# Design review of a minibinder against a putative bacterial nucleotidyltransferase

The target was a putative nucleotidyltransferase from bacteria. Its binding site combined one face of a helix with neighbouring strands and loops, and offered exposed aromatic side chains alongside polar and charged groups.

Target sequence: MVEMYMIWITSDRIEPTMKVKNVKIPIAQIKELCQLYHINKFALFGSVLRDDFMPNSDIDVLVEFQVGYTPGFFKLHQIQEEISQLFDGRKIDLVTPKFLNYQIRDQILDEMEVCYVAKG

The starting design was a helical minibinder of 66 residues: SYNPEEVYPAFQLQTVRRLVAAAAKAAKAGDTKKLDEVLARFKQLYPKKVSRQFEMDMKEYVAENQ

Backbone model:
């Protein structure tokens, strides 16, 4: 199990370095999207990482934009729709750290699964 | 990192997101009456500087998605 997982991480992008419990992660497309929109970090959180994820559940996504590139609300909505297409049209709840409620921010930052980090 | 006291309440940002989604849908449908209604609602809820930026961004989105 650990050896198979390590092999997949190093040799094949189709499977599990970027397969969280409930969804397949299209890493190449996420990288391209993040580069296009100057996103420094792309992460999943919430029920998509847990056993209570349901077929009709939204996918919770956290992104951090490069300083000076934070988009306006309509562009952010467009980015959310583009991410939705990467997950087969599933509804995406796209947030930035600024959008997070104070009461849950530390929990989300501790539990999130980072899918992409820009090279400085 | 963020200072917790400086973060907006999530429900206020959810309202902005809902209004943006409604405007985007109306723009794709060519529904100018609904666009006017969304803009009017935004102006009710938010200061003039913020609502002016929303209006500019909405008009740009409409032009790009006709």
């Amino acid at each position: 199990m650990v050896e198979m997982y390590m092999i997949w991480i190093t040799s094949d992008r189709i499977e599990p370095t970027m397969k969280v419990k409930n969804v397949k992660i299209p890493i190449a497309q996420i990288k391209e999207l993040c580069q296009l929109y100057h996103i420094n970090k792309f992460a999943l959180f919430g029920s998509v990482l847990r056993d209570d994820f349901m077929p009709n559940s939204d996918i919770d996504v956290l992104v951090e934009f490069q300083v000076g590139y934070t988009p306006g609300f309509f562009k952010l909505h467009q980015i959310q729709e583009e991410i939705s297409q990467l997950f087969d049209g599933r509804k995406i709840d796209l947030v930035t750290p600024k959008f997070l409620n104070y009461q849950i921010r530390d929990q989300i930052l501790d539990e999130m699964e980072v899918c992409y980090v820009a090279k400085g | 990192s963020y200072n917790p006291e400086e973060v907006y309440p999530a429900f206020q940002l959810q309202t902005v997101r809902r209004l943006v989604a409604a405007a985007a849908k109306a723009a794709k449908a060519g529904d100018t009456k609904k666009l006017d209604e969304v803009l009017a609602r935004f102006k009710q809820l938010y200061p003039k500087k913020v609502s002016r930026q929303f209006e500019m961004d909405m008009k740009e989105y409409v032009a790009e998605n006709q």

All structures and effects on binding described here came from computation, not from experiment. Each trial made one change to the baseline, meaning the best design up to that point.

## Helices 2 and 4 against the target helix

In trial 1, Y61V in binder helix 4 was predicted to impair binding. Y61 had rested against target F74, a ring also contacted by binder V20, A23, F54, D57 and M58. Valine still reached F74, but the binder shifted on the target. A short, branched side chain probably could not replace the broad surface of tyrosine while leaving the surrounding residues in place. The starting design remained the baseline.

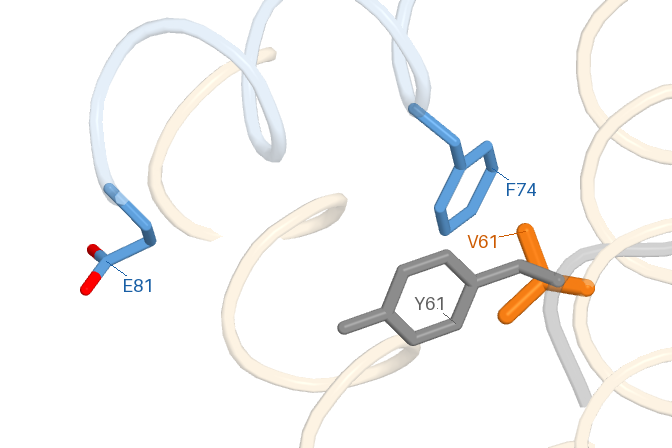
Y61V is shown near target F74 and E81, with the old side chain in gray, the new one in orange and the target's residues in blue. Only one of the repeated predictions is pictured each time, with dashes for its possible hydrogen bonds; some don't hold up in repeat predictions, and the text doesn't count them.

Trial 2 made D57Y, one turn earlier on the same helix, and predicted affinity decreased sharply. Aspartate had lain against target F74, whereas the tyrosine variant could not be placed reliably on the target, leaving no new contacts to interpret. A plausible reading was that this position had too little room for a large ring, however well aromatic groups pair in general. D57 was kept.

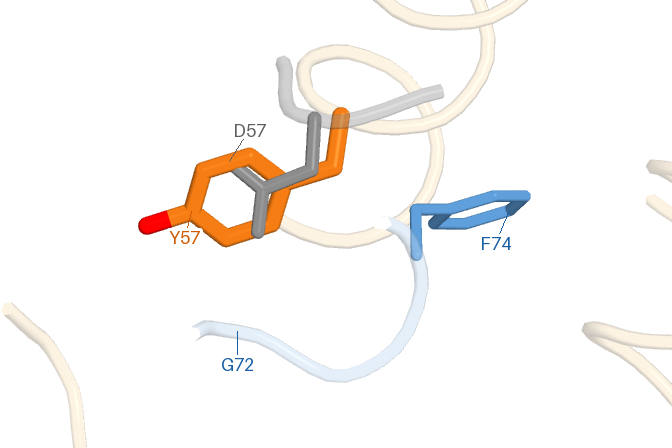
The binder change D57Y is shown with target G72 and F74.

K28A in binder helix 2, the change in trial 3, decreased predicted affinity. Lysine had formed a salt bridge with target E81. Alanine, with neither the charge nor the reach, made no lasting contact, and the binder moved. The charge pair may have helped to orient the starting design, and the lysine stayed.

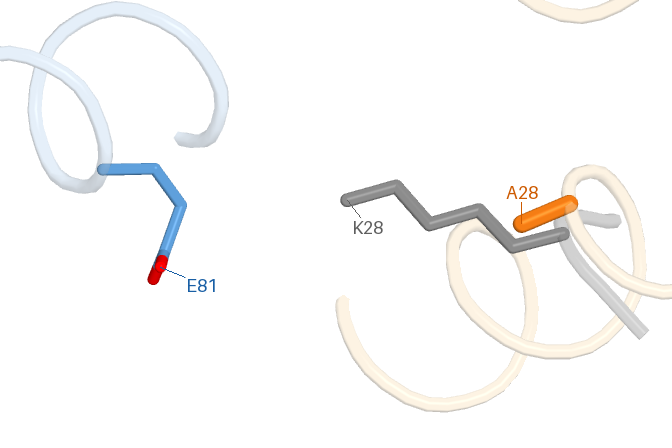
The binder change K28A is shown with target E81.

In trial 4, A23Y in binder helix 2 was predicted to impair binding severely. The alanine methyl group had sat against target F74, and with tyrosine there, no dependable bound arrangement emerged. The small side chain probably allowed helix 2 to approach F74 closely, so that added bulk obstructed the fit. The change was discarded.

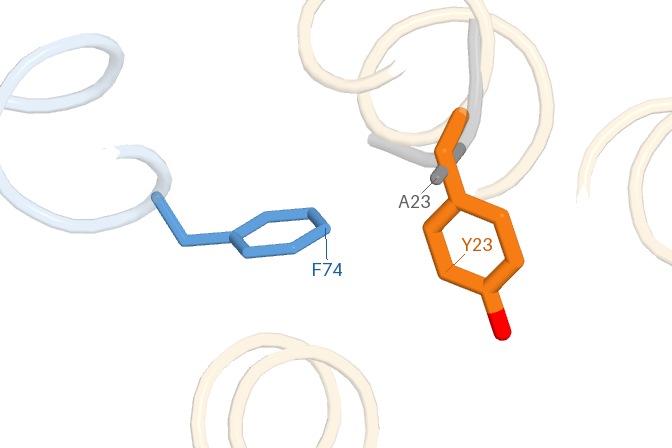
The binder change A23Y is shown with target F74.

Trial 5 introduced V16K, also in helix 2, and brought a large decrease in predicted affinity. Valine had made a nonpolar contact with target F73. Lysine only grazed target F99, and the binder settled in a different position, with its own F42 now against F73. Placing a charge beside a hydrophobic surface carries a cost in lost hydration, which could explain the rearrangement. The baseline kept its valine.

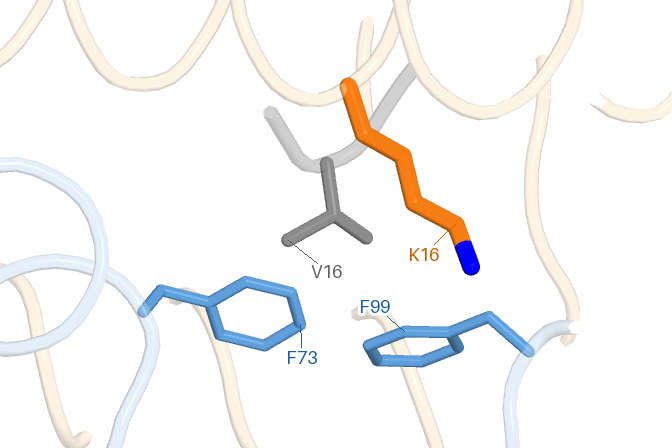
The binder change V16K is shown with target F73 and F99.

## Helix 1 and the adjoining loop against the target loops

Trial 6, L13F in the binder loop before helix 2, left predicted affinity about the same. Leucine had contacted target F99, and phenylalanine kept that contact while extending to F73 and L76. The binder also shifted, bringing its N3 against target T70 and its P4 against T70 and P71. The wider set of contacts brought no clear benefit, perhaps because the shift had costs of its own. The change was not carried forward.

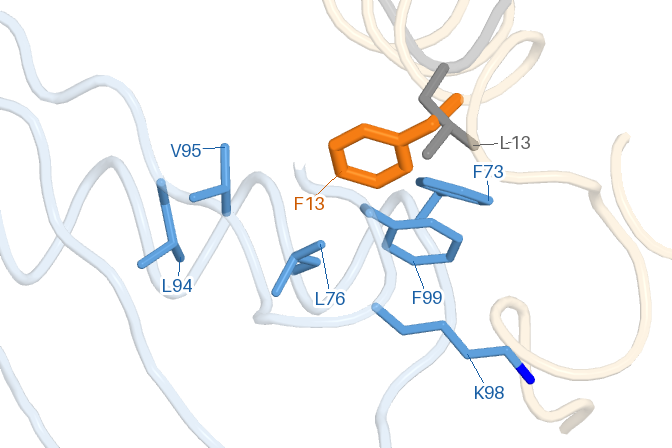
The binder change L13F is shown with target F73, L76, L94, V95, K98 and F99.

In trial 7, Y8F in binder helix 1 was predicted to improve binding. Tyrosine had made no stable contact with the target, but phenylalanine nestled among target F65, T70, L76, T96 and F99, and binder P4 came to rest on target T70. The side chains differ only by a hydroxyl group, which is costly to bury without a hydrogen-bond partner. Removing it probably let the ring enter this largely nonpolar pocket. The Y8F design became the baseline.

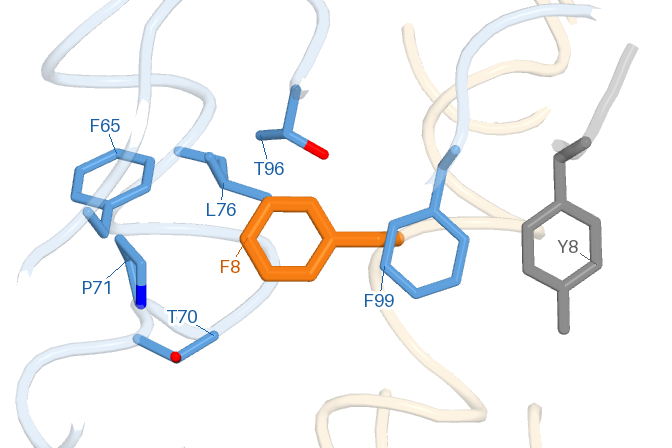
Y8F is shown with target F65, T70, P71, L76, T96 and F99, with the old binder laid onto the new pose.

Trial 8 added E6I in the same helix, and predicted affinity increased. Neither glutamate nor isoleucine held a persistent contact with the target. The gains appeared at binder Y2, whose backbone now hydrogen-bonded with target T70, including a pairing of the main chains, and which also lay against target P71. The effect therefore seemed indirect: removing a charge or adding a nonpolar side chain may have changed how the binder's N-terminal segment sat. E6I was carried forward with Y8F as the new baseline.

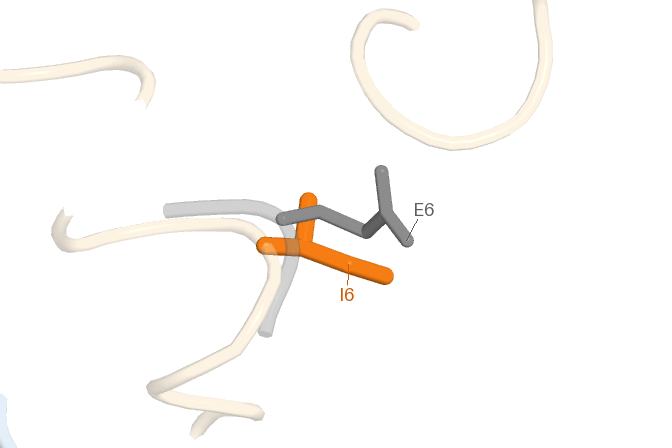
The binder change E6I is shown, with no target residue close enough to be drawn.

With P9W in helix 1, trial 9 produced a decrease in predicted affinity. Both proline and tryptophan lay against target F99, so the larger ring found no new partner. Elsewhere, binder Y2 lost its backbone hydrogen bonds with target T70, and binder D57 lost its hydrogen bond to the backbone of target F74. Proline's compact shape or restricted backbone may have helped to seat helix 1, although the trial did not establish a cause. P9 was retained.

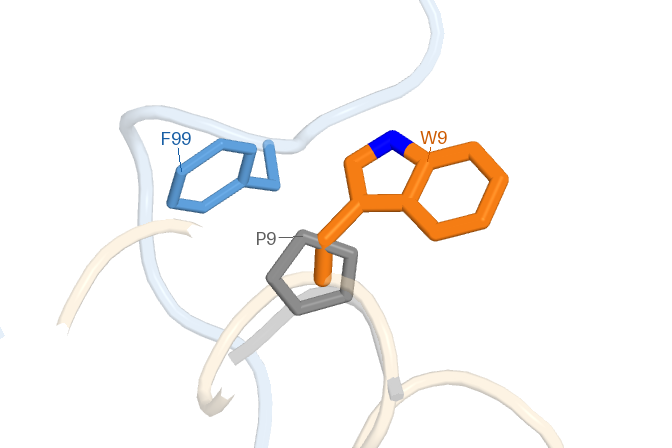
The binder change P9W is shown with target F99.

Trial 10 made P4N, near the start of helix 1, which was predicted to impair binding. Proline had rested on target T70, and asparagine kept that contact while adding a hydrogen bond to it. However, the hydrogen bonds from binder Y2 to target T70 and from binder D57 to the target F74 backbone disappeared again. Proline often suits the first turn of a helix, and its rigidity may have been worth more than the new polar contact. The baseline was unchanged.

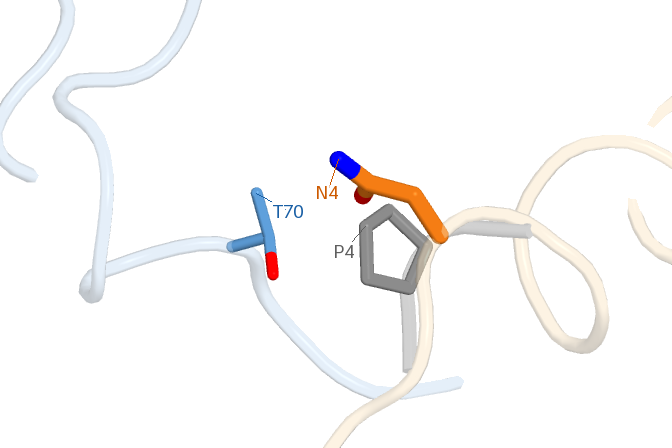
The binder change P4N is shown with target T70.

## Around target F73, F74 and H77

In trial 11, Q53A in binder helix 4 had no appreciable effect on predicted binding. Glutamine and alanine alike only brushed target F73, and the variant lost the packing between binder D57 and that residue. Position 53 appeared to be peripheral, with little depending on the glutamine amide. The change was not adopted.

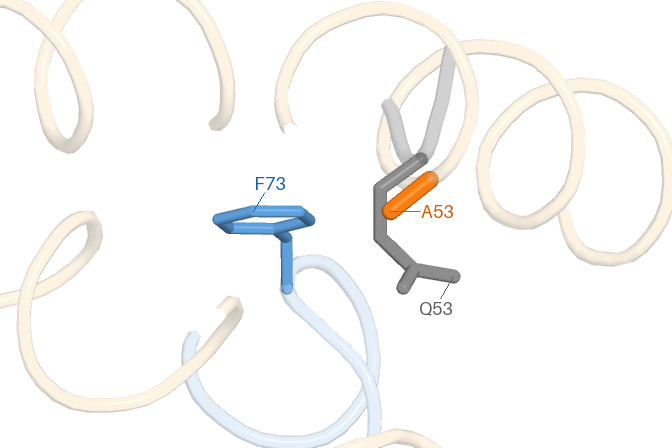
The binder change Q53A is shown with target F73.

A21L in binder helix 2, tested in trial 12, lowered predicted affinity. Alanine had only just reached target H77, whereas leucine made fuller contact with it. The contacts did not explain the decrease, though crowding or reduced hydration of the histidine were possibilities. The baseline kept A21.

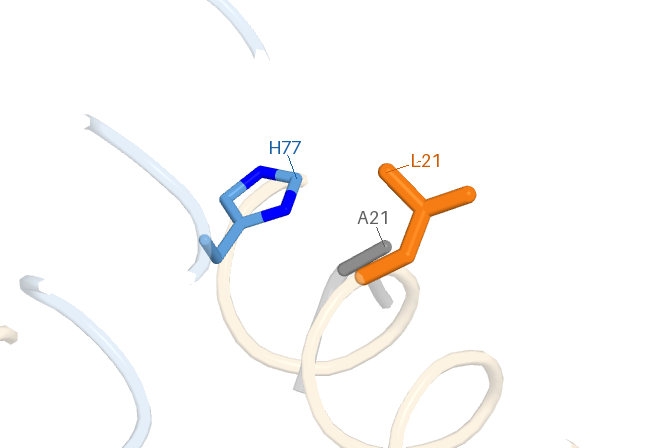
The binder change A21L is shown with target H77.

Trial 13 made D57F in helix 4 and was predicted to impair binding greatly. In this baseline, aspartate fitted against target G72, F73 and F74 and hydrogen-bonded to the backbone of F73 and F74. The phenylalanine variant yielded no trustworthy model of the complex. A short carboxylate is well suited to the exposed backbone amides at the start of a helix, whereas a phenyl ring is bulkier and cannot make those bonds. Since tyrosine had fared similarly, the position appeared to favor a compact hydrogen-bond acceptor, although size and polarity were not tested separately. D57 stayed.

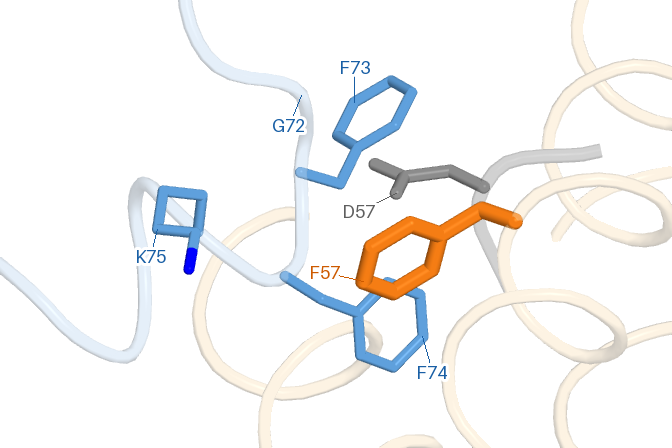
D57F is shown with target G72, F73, F74 and K75, with the variant laid onto the earlier design's pose.

## The N-terminal segment and the contact face of helix 1

In trial 14, Y2T in the binder's N-terminal loop left predicted affinity essentially unchanged. Tyrosine had lain against target P71 and G72, with its backbone hydrogen-bonded to T70. Threonine contacted T70 and P71 without those bonds, and the bond from binder D57 to the target F74 backbone was lost too. These were the same hydrogen bonds lost with P9W and P4N, so their loss alone was unlikely to explain those decreases. The result also cautioned against attributing the benefit of E6I to the Y2 bonds alone. The baseline retained Y2.

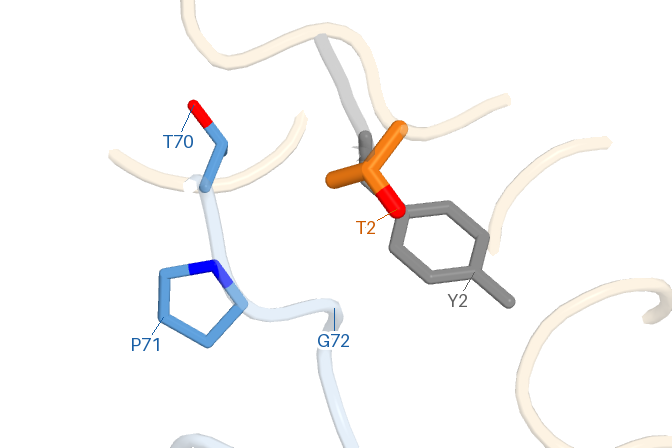
The binder change Y2T is shown with target T70, P71 and G72.

Trial 15 introduced V7Y in helix 1, and predicted affinity decreased steeply. Valine had fitted against target G72 and F73, while tyrosine made only glancing contact with target K98 in a displaced complex. Binder Y2 lost its hold on target T70 and P71, and both it and binder F8 gained contact with target F73, while binder E5 came against target K98. Because glycine lets a partner approach the backbone closely, the space beside G72 probably suited valine but could not hold a large ring. The change was discarded.

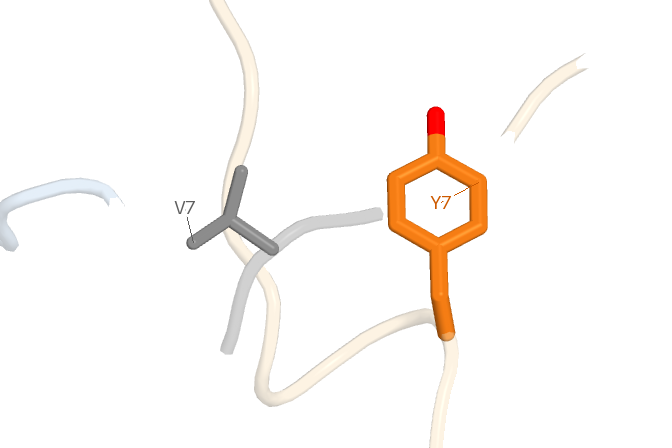
V7Y is shown with the old binder laid onto the new pose and no target residue close enough to be drawn.

In trial 16, Q12N at the end of helix 1 was predicted to impair binding strongly. Glutamine had hydrogen-bonded to the backbone of target L94 and lain against V95, but asparagine kept no regular contact. The binder shifted, bringing its F42 onto target F73 and losing both the Y2 hydrogen bonds and the P4 contact with target T70. Asparagine carries the same amide on a side chain one methylene shorter, which suggested that reaching the target strand required glutamine's length. Q12 was kept.

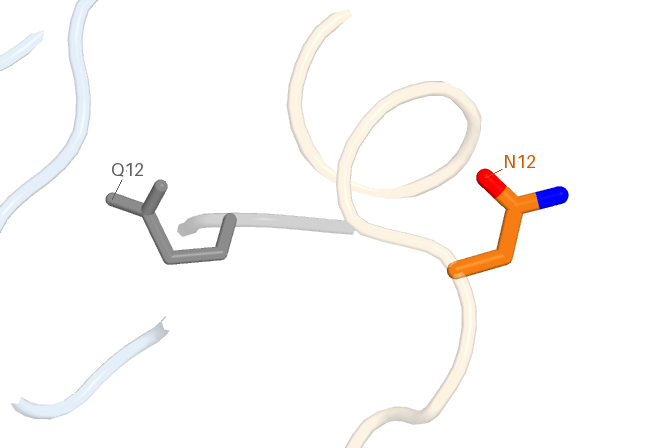
Q12N is shown with the old binder laid onto the new pose and no target residue near enough to be drawn.

## The interface as a whole

The best design was the one from trial 8, carrying Y8F and E6I. It was predicted to bind far better than the starting design, and its interface was modelled with confidence.

Final sequence: SYNPEIVFPAFQLQTVRRLVAAAAKAAKAGDTKKLDEVLARFKQLYPKKVSRQFEMDMKEYVAENQ

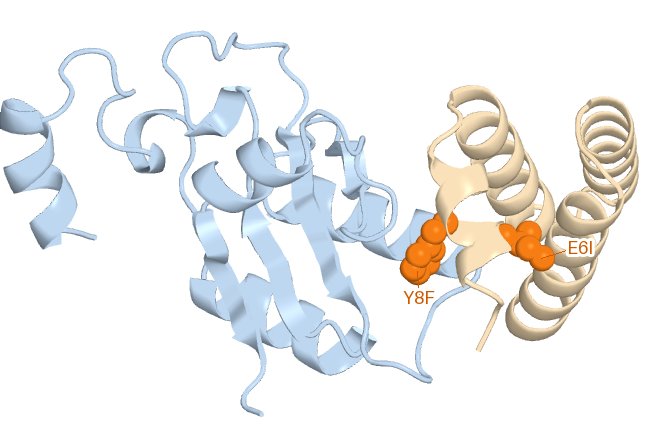
The whole final complex is shown with the target in pale blue, the binder in pale orange and the side chains changed by E6I and Y8F as orange spheres.

The predictions favored a binder that covered two nonpolar regions. The pocket lined by target F65, T70, P71, L76, T96 and F99 preferred phenylalanine to tyrosine at binder position 8. The rings of target F73 and F74 were enclosed by a mix of sizes, with compact nonpolar residues favored at binder V7, V16 and A23 and a broad aromatic one at Y61. Binder V20, F54 and M58 also lined this region but were not varied.

Among polar contacts, the predictions favored aspartate at binder position 57, facing the start of the target helix, and glutamine at position 12, reaching the backbone of target L94. Binder R17 engaged target Q80, D93 and L94 in both the starting and final designs, though it was never tested. Lysine was preferred to alanine at binder position 28 in the starting design, but its salt bridge was absent from the final interface. Within helix 1, the prolines at positions 4 and 9 and the isoleucine at position 6 were favored, possibly for their effects on shape, while binder positions 2, 13 and 53 each tolerated the one substitution tried.

The changes to avoid, by these predictions, were large rings at binder positions 7, 23 and 57, a lysine at 16, a leucine at 21, and shorter side chains at 12 and 61. Added contacts alone did not ensure higher predicted affinity, and the favored side chains were those whose size, reach and polarity appeared to match their part of the site.